# Mutating an antibody against the ribonuclease P protein

A surface that mixes lysines and arginines with aromatic rings and exposed backbone poses several chemical problems at once. A binder must accommodate the charges, fit against the rings and replace the hydrogen bonds to water that it strips away. Here an antibody Fv faced such a site on the ribonuclease P protein component from Actinomycetota.

Target sequence: MIGRIRHREVFSRLSKEGTYVRSHGLWCSLLLDDSLENAHIGYAIGRQVGGAVERNRIKRQLRALFGSRSGQLRPGWYLIGVTPKATGSTWNQLGTLVDRLIGQIEAKISQPTP

Starting antibody: VH: QVQLQESGPGLVKPSETLSLTCTVSGGSVISRSYSWGWIRQPPGKGLEWIGSIYYDGDTDYNPSLKSRVTISVDTSKNQFSLKMNSMTAADTAVYYCARTSELLRIGGRRGSIPAISYWGQGTLVTVSS VL: QSALTQPPSVSGAPGQRVAISCTGSSADNDISSLIHWYQQLPRTAPKLLIYGSKPASSGVPDRFSGSQSGTSASLVITGLQPEDEADYFCQSLNMNLSAIVFGTGTKVTVL

Backbone model:
Amino acid sequence: MIGRIRHREVFSRLSKEGTYVRSHGLWCSLLLDDSLENAHIGYAIGRQVGGAVERNRIKRQLRALFGSRSGQLRPGWYLIGVTPKATGSTWNQLGTLVDRLIGQIEAKISQPTP
Amino acid sequence: QVQLQESGPGLVKPSETLSLTCTVSGGSVISRSYSWGWIRQPPGKGLEWIGSIYYDGDTDYNPSLKSRVTISVDTSKNQFSLKMNSMTAADTAVYYCARTSELLRIGGRRGSIPAISYWGQGTLVTVSS
Amino acid sequence: QSALTQPPSVSGAPGQRVAISCTGSSADNDISSLIHWYQQLPRTAPKLLIYGSKPASSGVPDRFSGSQSGTSASLVITGLQPEDEADYFCQSLNMNLSAIVFGTGTKVTVL
């Protein structure tokens, strides 16, 4: 199960202070929080990706793709962004991009701290 | 200990292509923990990030330069390179290669973003007839 | 697009405290508020000085520290020394463009 980020203050905090993780076409700003029951996800999809119809389509697809992968994300706040490299992605391509980003998130979280 | 060394021509004619190479020693150019990049500094001026290349060959470029920049890696030589087309006098600068650390902050109140942990010594490139 | 603005210069006598501000534009909200600092001694490459709020390595003197807030960051040098005369740059990230962003730079002069 995935929660949604609805409050402007949380979006602002993530965009300003989250840990940045990137892969091809997607980025994430995250703050882990084990007081949450699950991952809480918001989306940052700017006009550089396309027009409003295209941005809403990508957002709906990302919501579905992350929803089906909810068990792969630790509890916390996640802001998911899209870069122009993902413009025109098909459903299957976007799924591959999501899987790559989740892999990068897990690899960065699992790295030992100094 | 990782060291970075730029090599390439110091003089480029207008409209021609700059080619620079960065040789990495004391570490692998292929690493999930790091990205490799180029930064430039016109004489007496500030720093401008040009672009970065990642462990999987993906690249990110400064939008103002993207149309004329290519960054690539040669794993057999442990090197990465910058190619910049259509050089003008405005491109005269010291060019640095760099390693960007992809550090994670776990359990903190604040997150983290990439930092440039190692810089080459820099090489001056002059664009002149 | 948003940029990171720093004062062009700051000066102080040996032993004094100086502070260098780094201010991001809030226009697009796509620049992280997390800030790193670099020192560039004359005719040398920049070096990572402050990672977030802490010295980047054990070689960075304790007189250097950083602070960060939602709209601004500062590099503070307490007990200014002649060898601190250098250019200082802040750095952040534009997340939407995956682009590293540098501040405009500050020259510190020791009087």

All structures and binding effects described here were computed, not measured. Numbering is sequential along each chain, and antibody residues are labelled heavy or light. Each mutant was made from and compared with the baseline, the best design up to that point.

## Light L93F

Predicted affinity decreased with light L93F, in CDR-L3, and the starting design remained the baseline. Both leucine and phenylalanine lay against target Y20. Contacts changed elsewhere, with heavy L104 and I106 leaving target K108 and I109, so the larger ring may have disturbed CDR-H3.

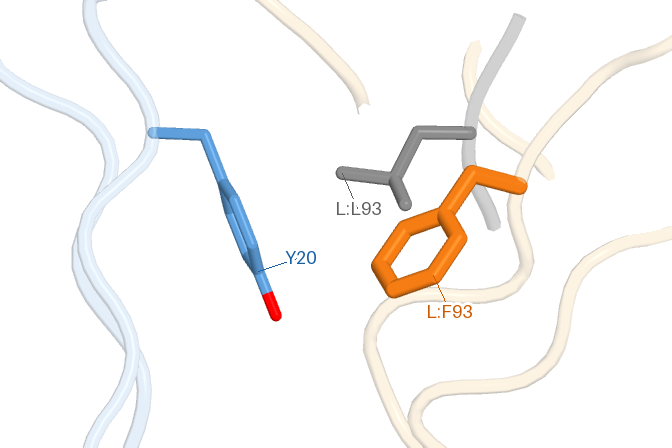
Light L93F beside target Y20, with the old side chain in gray, the new one in orange and the target in blue. The close-ups each come from a single predicted structure, whose polar contacts are dashed; a bond that most other predictions lack is treated as absent in the text.

## Light S32T

Light S32T, in CDR-L1, left predicted affinity about the same and was not kept. Serine had hydrogen-bonded to the backbone of target K16, whereas threonine bonded to that of target S15. Both carry a hydroxyl, and the switch of partner was apparently an even trade.

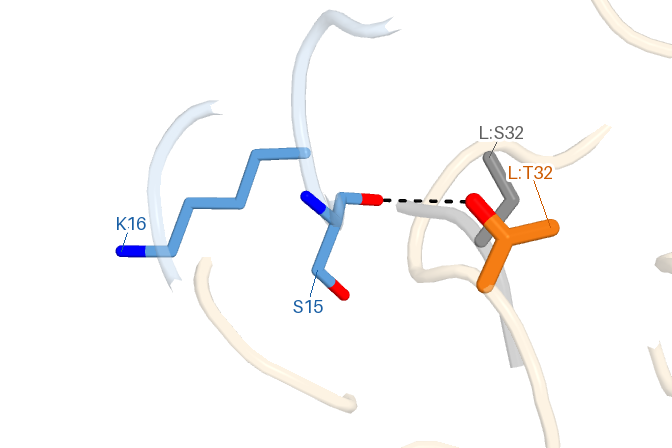
Light S32T with target S15 and K16.

## Light L34Y

Light L34Y, also in CDR-L1, was computed to be roughly neutral, so leucine stayed. Leucine had rested against target E17; tyrosine reached both target K16 and E17 and hydrogen-bonded to their backbone. However, heavy L104 and I106 lost contact with target I109, which may have offset the new bonds.

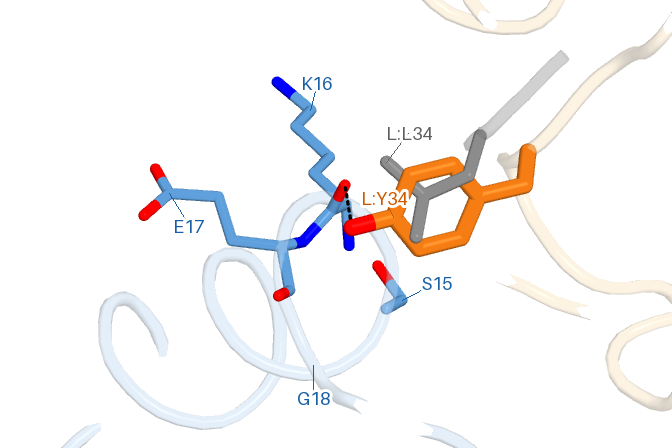
Light L34Y alongside target S15, K16, E17 and G18.

## Light S33R

Predicted affinity increased with light S33R, and this CDR-L1 mutant became the baseline. Serine had touched target K16 and hydrogen-bonded to its backbone. Arginine gave up those bonds and lay along target S15 and K16. The antibody also shifted, bringing heavy L103 against target K108 and into a backbone hydrogen bond with target Q111. The benefit may therefore have come from repositioning as much as from the longer side chain's own contacts.

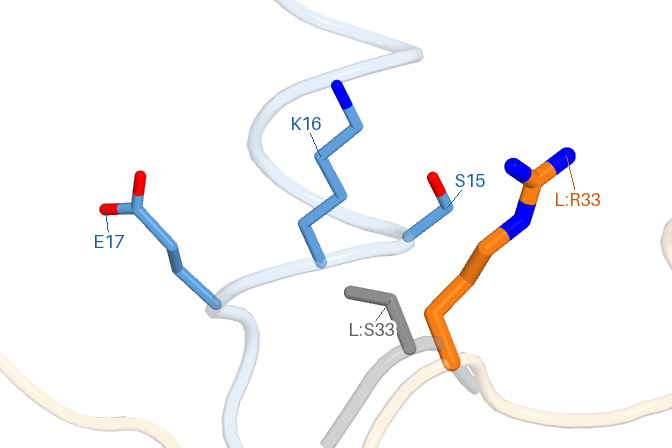
Light S33R with target S15, K16 and E17.

## Light M95P

With light S33R in place, the CDR-L3 mutation light M95P made little difference to predicted affinity and was set aside. Proline preserved methionine's contacts with target Y20 and W27, but not its backbone hydrogen bond to W27. Nonpolar contact with these rings may have mattered more than that bond.

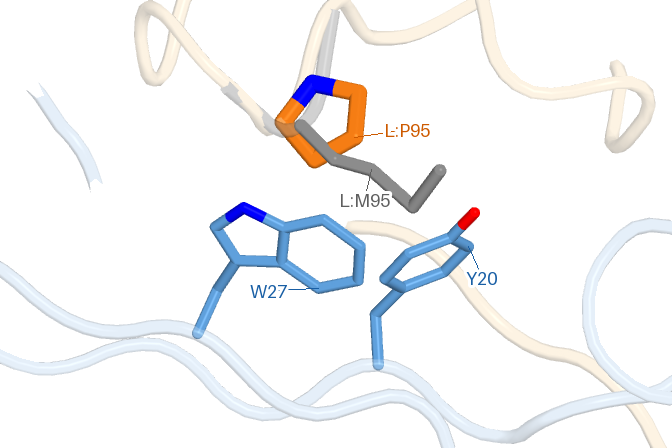
Light M95P next to target Y20 and W27.

## Heavy R105L

Predicted affinity was essentially unchanged by heavy R105L, in CDR-H3, and the baseline stood. Arginine had lain against target T113 and P114, hydrogen-bonding to the threonine. Leucine instead met target K108, whose long hydrocarbon stem can suit a nonpolar partner and perhaps compensated for the loss.

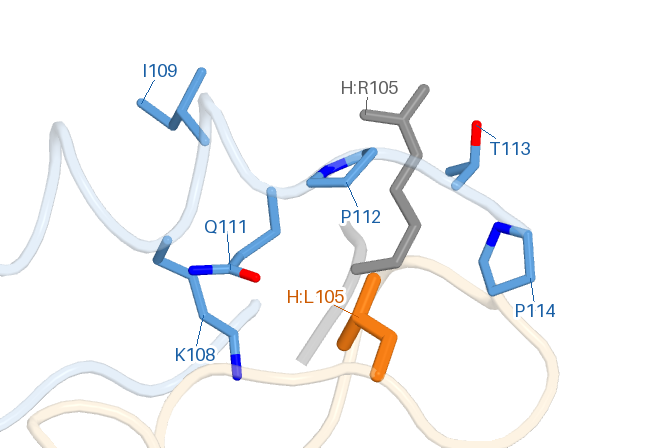
Heavy R105L among target K108, I109 and Q111 through P114.

## Heavy R105M

Heavy R105M was likewise computed to be about neutral, and arginine was retained. The flexible methionine also exchanged target T113 and P114 for K108. Together, the two mutants suggested that this position did not depend on a positive charge.

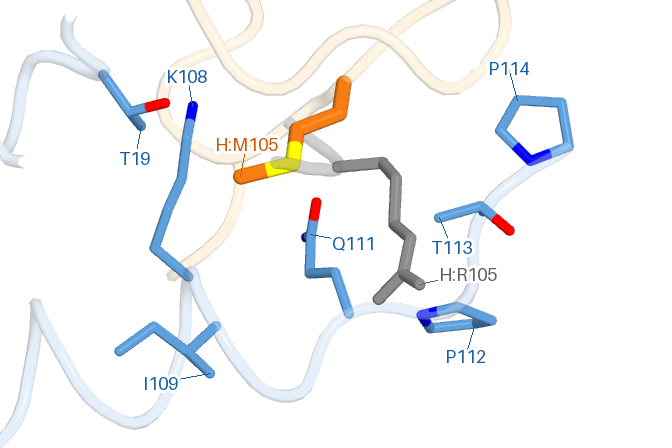
Heavy R105M with target T19, K108, I109 and Q111 through P114.

## Heavy Y54A

Predicted affinity was much lower for heavy Y54A, in CDR-H2, and the mutant was discarded. Tyrosine had pressed against target R22, while alanine made no lasting contact. Heavy D58 also lost its salt bridge to that arginine, although heavy E102 gained one. An aromatic face suits arginine's flat, charged tip, and the ring may have held it in place for heavy D58.

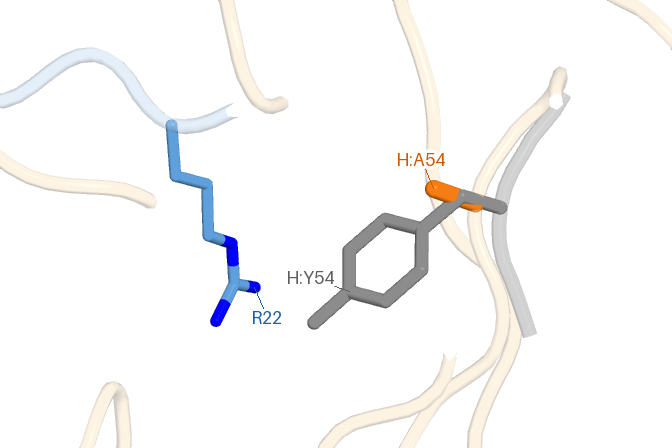
Heavy Y54A beside target R22.

## Heavy I113K

Heavy I113K, in CDR-H3, was computed to be favorable and joined light S33R in the baseline. Isoleucine had only grazed target Y20. Lysine settled against that ring and hydrogen-bonded to the backbone of target S15, while heavy S33 gained a hydrogen bond to target Q111. Although the target was already rich in positive charge, lysine probably suited this spot because its long stem could cover the ring while its amine reached a backbone carbonyl.

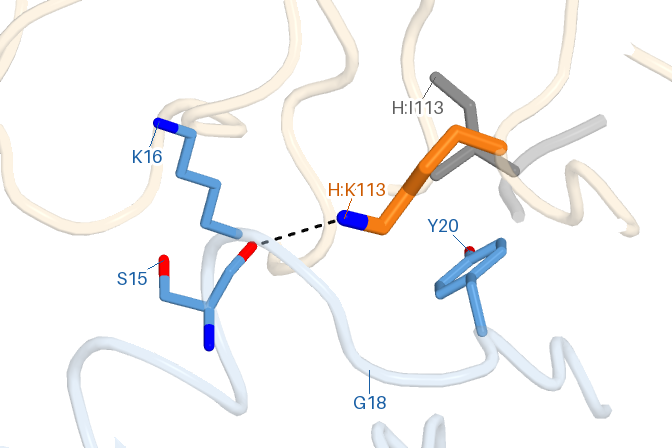
Heavy I113K with target S15, K16, G18 and Y20.

## Heavy Y54M

Against the new baseline, predicted affinity decreased sharply with heavy Y54M, so tyrosine stayed. Methionine lost the contact with target R22 and merely brushed target Q104, and the antibody moved on the surface. Taken with the alanine result, this suggested that the position needed a ring, for which a flexible hydrophobic chain was no substitute.

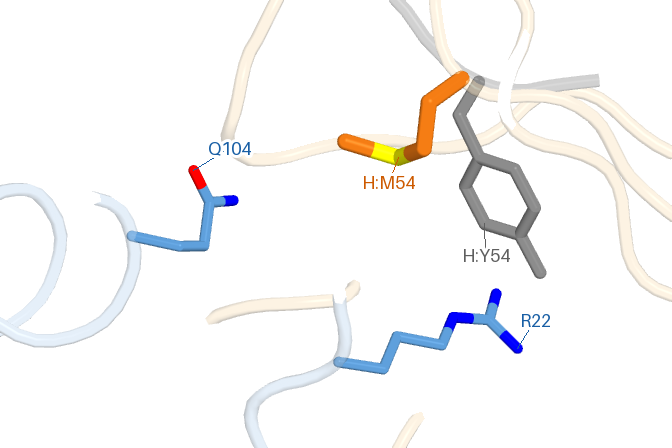
Heavy Y54M with target R22 and Q104.

## Heavy R32K

Heavy R32K, in CDR-H1, had no appreciable effect on predicted affinity and was not adopted. Arginine had only skimmed target Q104, A107 and Q111, and lysine skimmed Q111 alone. With the charge preserved and the contacts so faint, there was probably little to gain or lose.

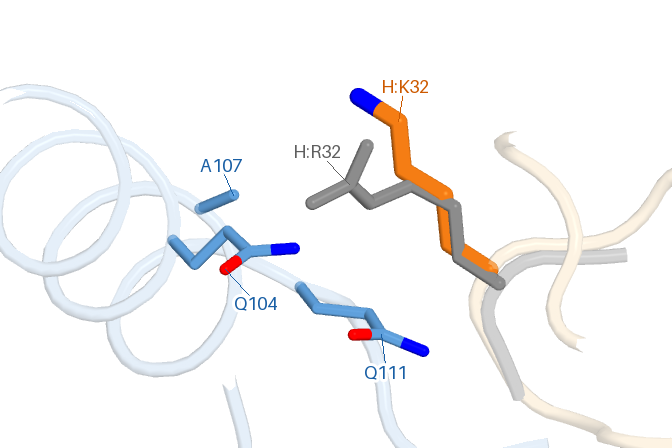
Heavy R32K near target Q104, A107 and Q111.

## Light L93F, revisited

Added to light S33R and heavy I113K, light L93F again gave lower predicted affinity and was dropped. Either side chain still contacted target Y20, and the gains and losses elsewhere differed from those seen earlier. The contacts offered no clear explanation, though the repeated result suggested that phenylalanine fitted this space less well.

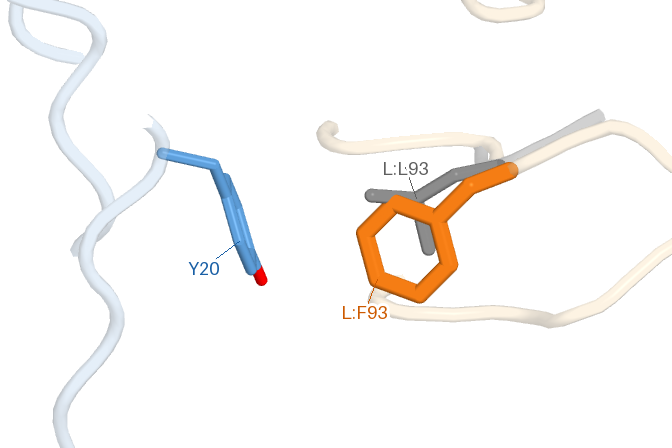
Light L93F beside target Y20.

## Heavy R110S

The CDR-H3 mutation heavy R110S was computed to be unfavorable, leaving the baseline unchanged. Arginine had hydrogen-bonded to the backbone of target K108 and Q111, and had both touched and hydrogen-bonded to target T113. Serine made no persistent contact. It presumably lacked the reach and the multiple donors needed to engage the end of this target helix.

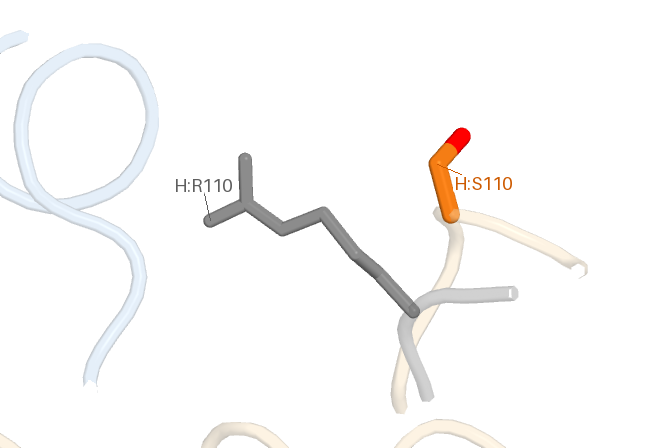
Heavy R110S, with the old antibody overlaid on the new pose and no target residue near enough to show.

## Heavy D58L

Predicted affinity was far lower with heavy D58L, in CDR-H2, and aspartate was kept. It had formed salt bridges with target R22 and K85 and a hydrogen bond to target H24. The mutant could not be placed reliably on the target, so its contacts were unknown. Leucine offers neither charge nor a side-chain hydrogen bond, which likely made it a poor partner for this basic patch.

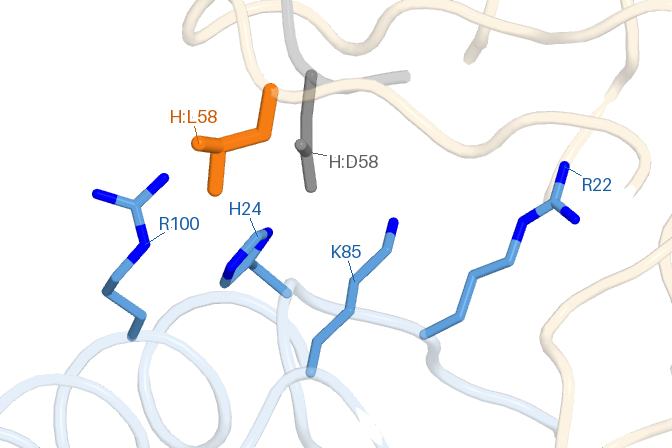
Heavy D58L with target R22, H24, K85 and R100.

## Heavy R109T

Predicted affinity stayed about level with heavy R109T, in CDR-H3, and the mutation was not carried forward. Neither residue engaged the target consistently. The contrast with heavy R110 suggested that an arginine's value in this loop depended on what it could reach.

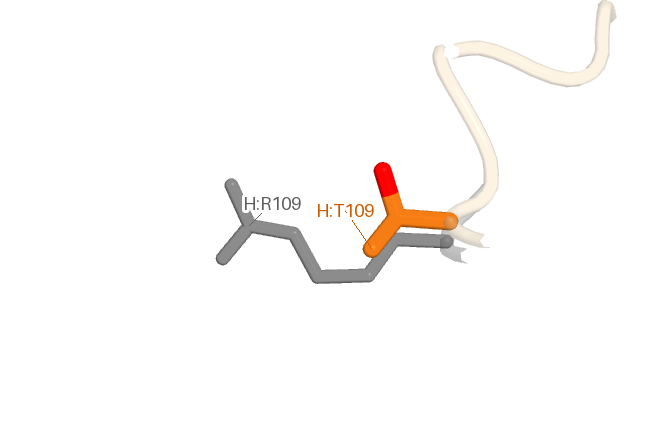
Heavy R109T, with no target residue close enough to appear.

## The resulting antibody

The best design combined light S33R and heavy I113K. Its predicted affinity was much higher than that of the starting antibody, and its interface was modelled with confidence.

Final antibody: VH: QVQLQESGPGLVKPSETLSLTCTVSGGSVISRSYSWGWIRQPPGKGLEWIGSIYYDGDTDYNPSLKSRVTISVDTSKNQFSLKMNSMTAADTAVYYCARTSELLRIGGRRGSKPAISYWGQGTLVTVSS VL: QSALTQPPSVSGAPGQRVAISCTGSSADNDISRLIHWYQQLPRTAPKLLIYGSKPASSGVPDRFSGSQSGTSASLVITGLQPEDEADYFCQSLNMNLSAIVFGTGTKVTVL

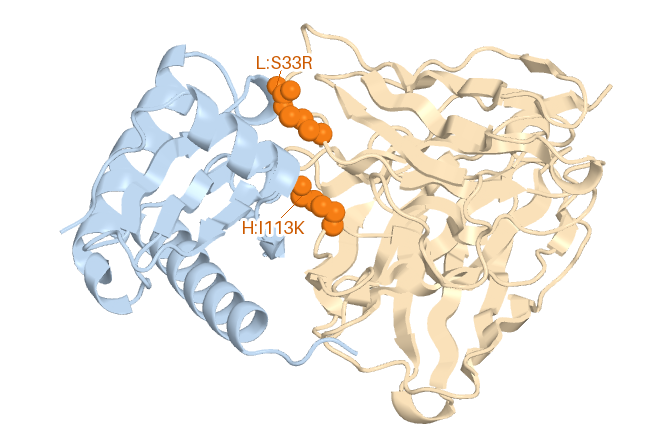
The final complex, with the target in pale blue, the antibody in pale orange, and the light S33R and heavy I113K side chains as orange spheres.

## What this target wants from a binder

Above all, the predictions favored an aromatic ring and an acid at the basic patch around target R22, H24 and K85. Heavy Y54 and D58 supplied them, supported by salt bridges from heavy D60, which was never mutated.

Elsewhere they favored long side chains with hydrogen-bond donors at their tips: arginine at light 33 beside target S15, lysine at heavy 113 between target Y20 and the S15 backbone, and arginine at heavy 110 near the target's C-terminus. At target Y20 and W27, the models suited nonpolar partners of moderate size, with leucine at light 93 and either methionine or proline at light 95.

The predictions argued against removing the ring at heavy 54, making heavy 58 nonpolar, shortening heavy 110 or enlarging light 93 to phenylalanine. Light 32 and 34 and heavy 32, 105 and 109 tolerated the mutations tried, without a gain in predicted affinity.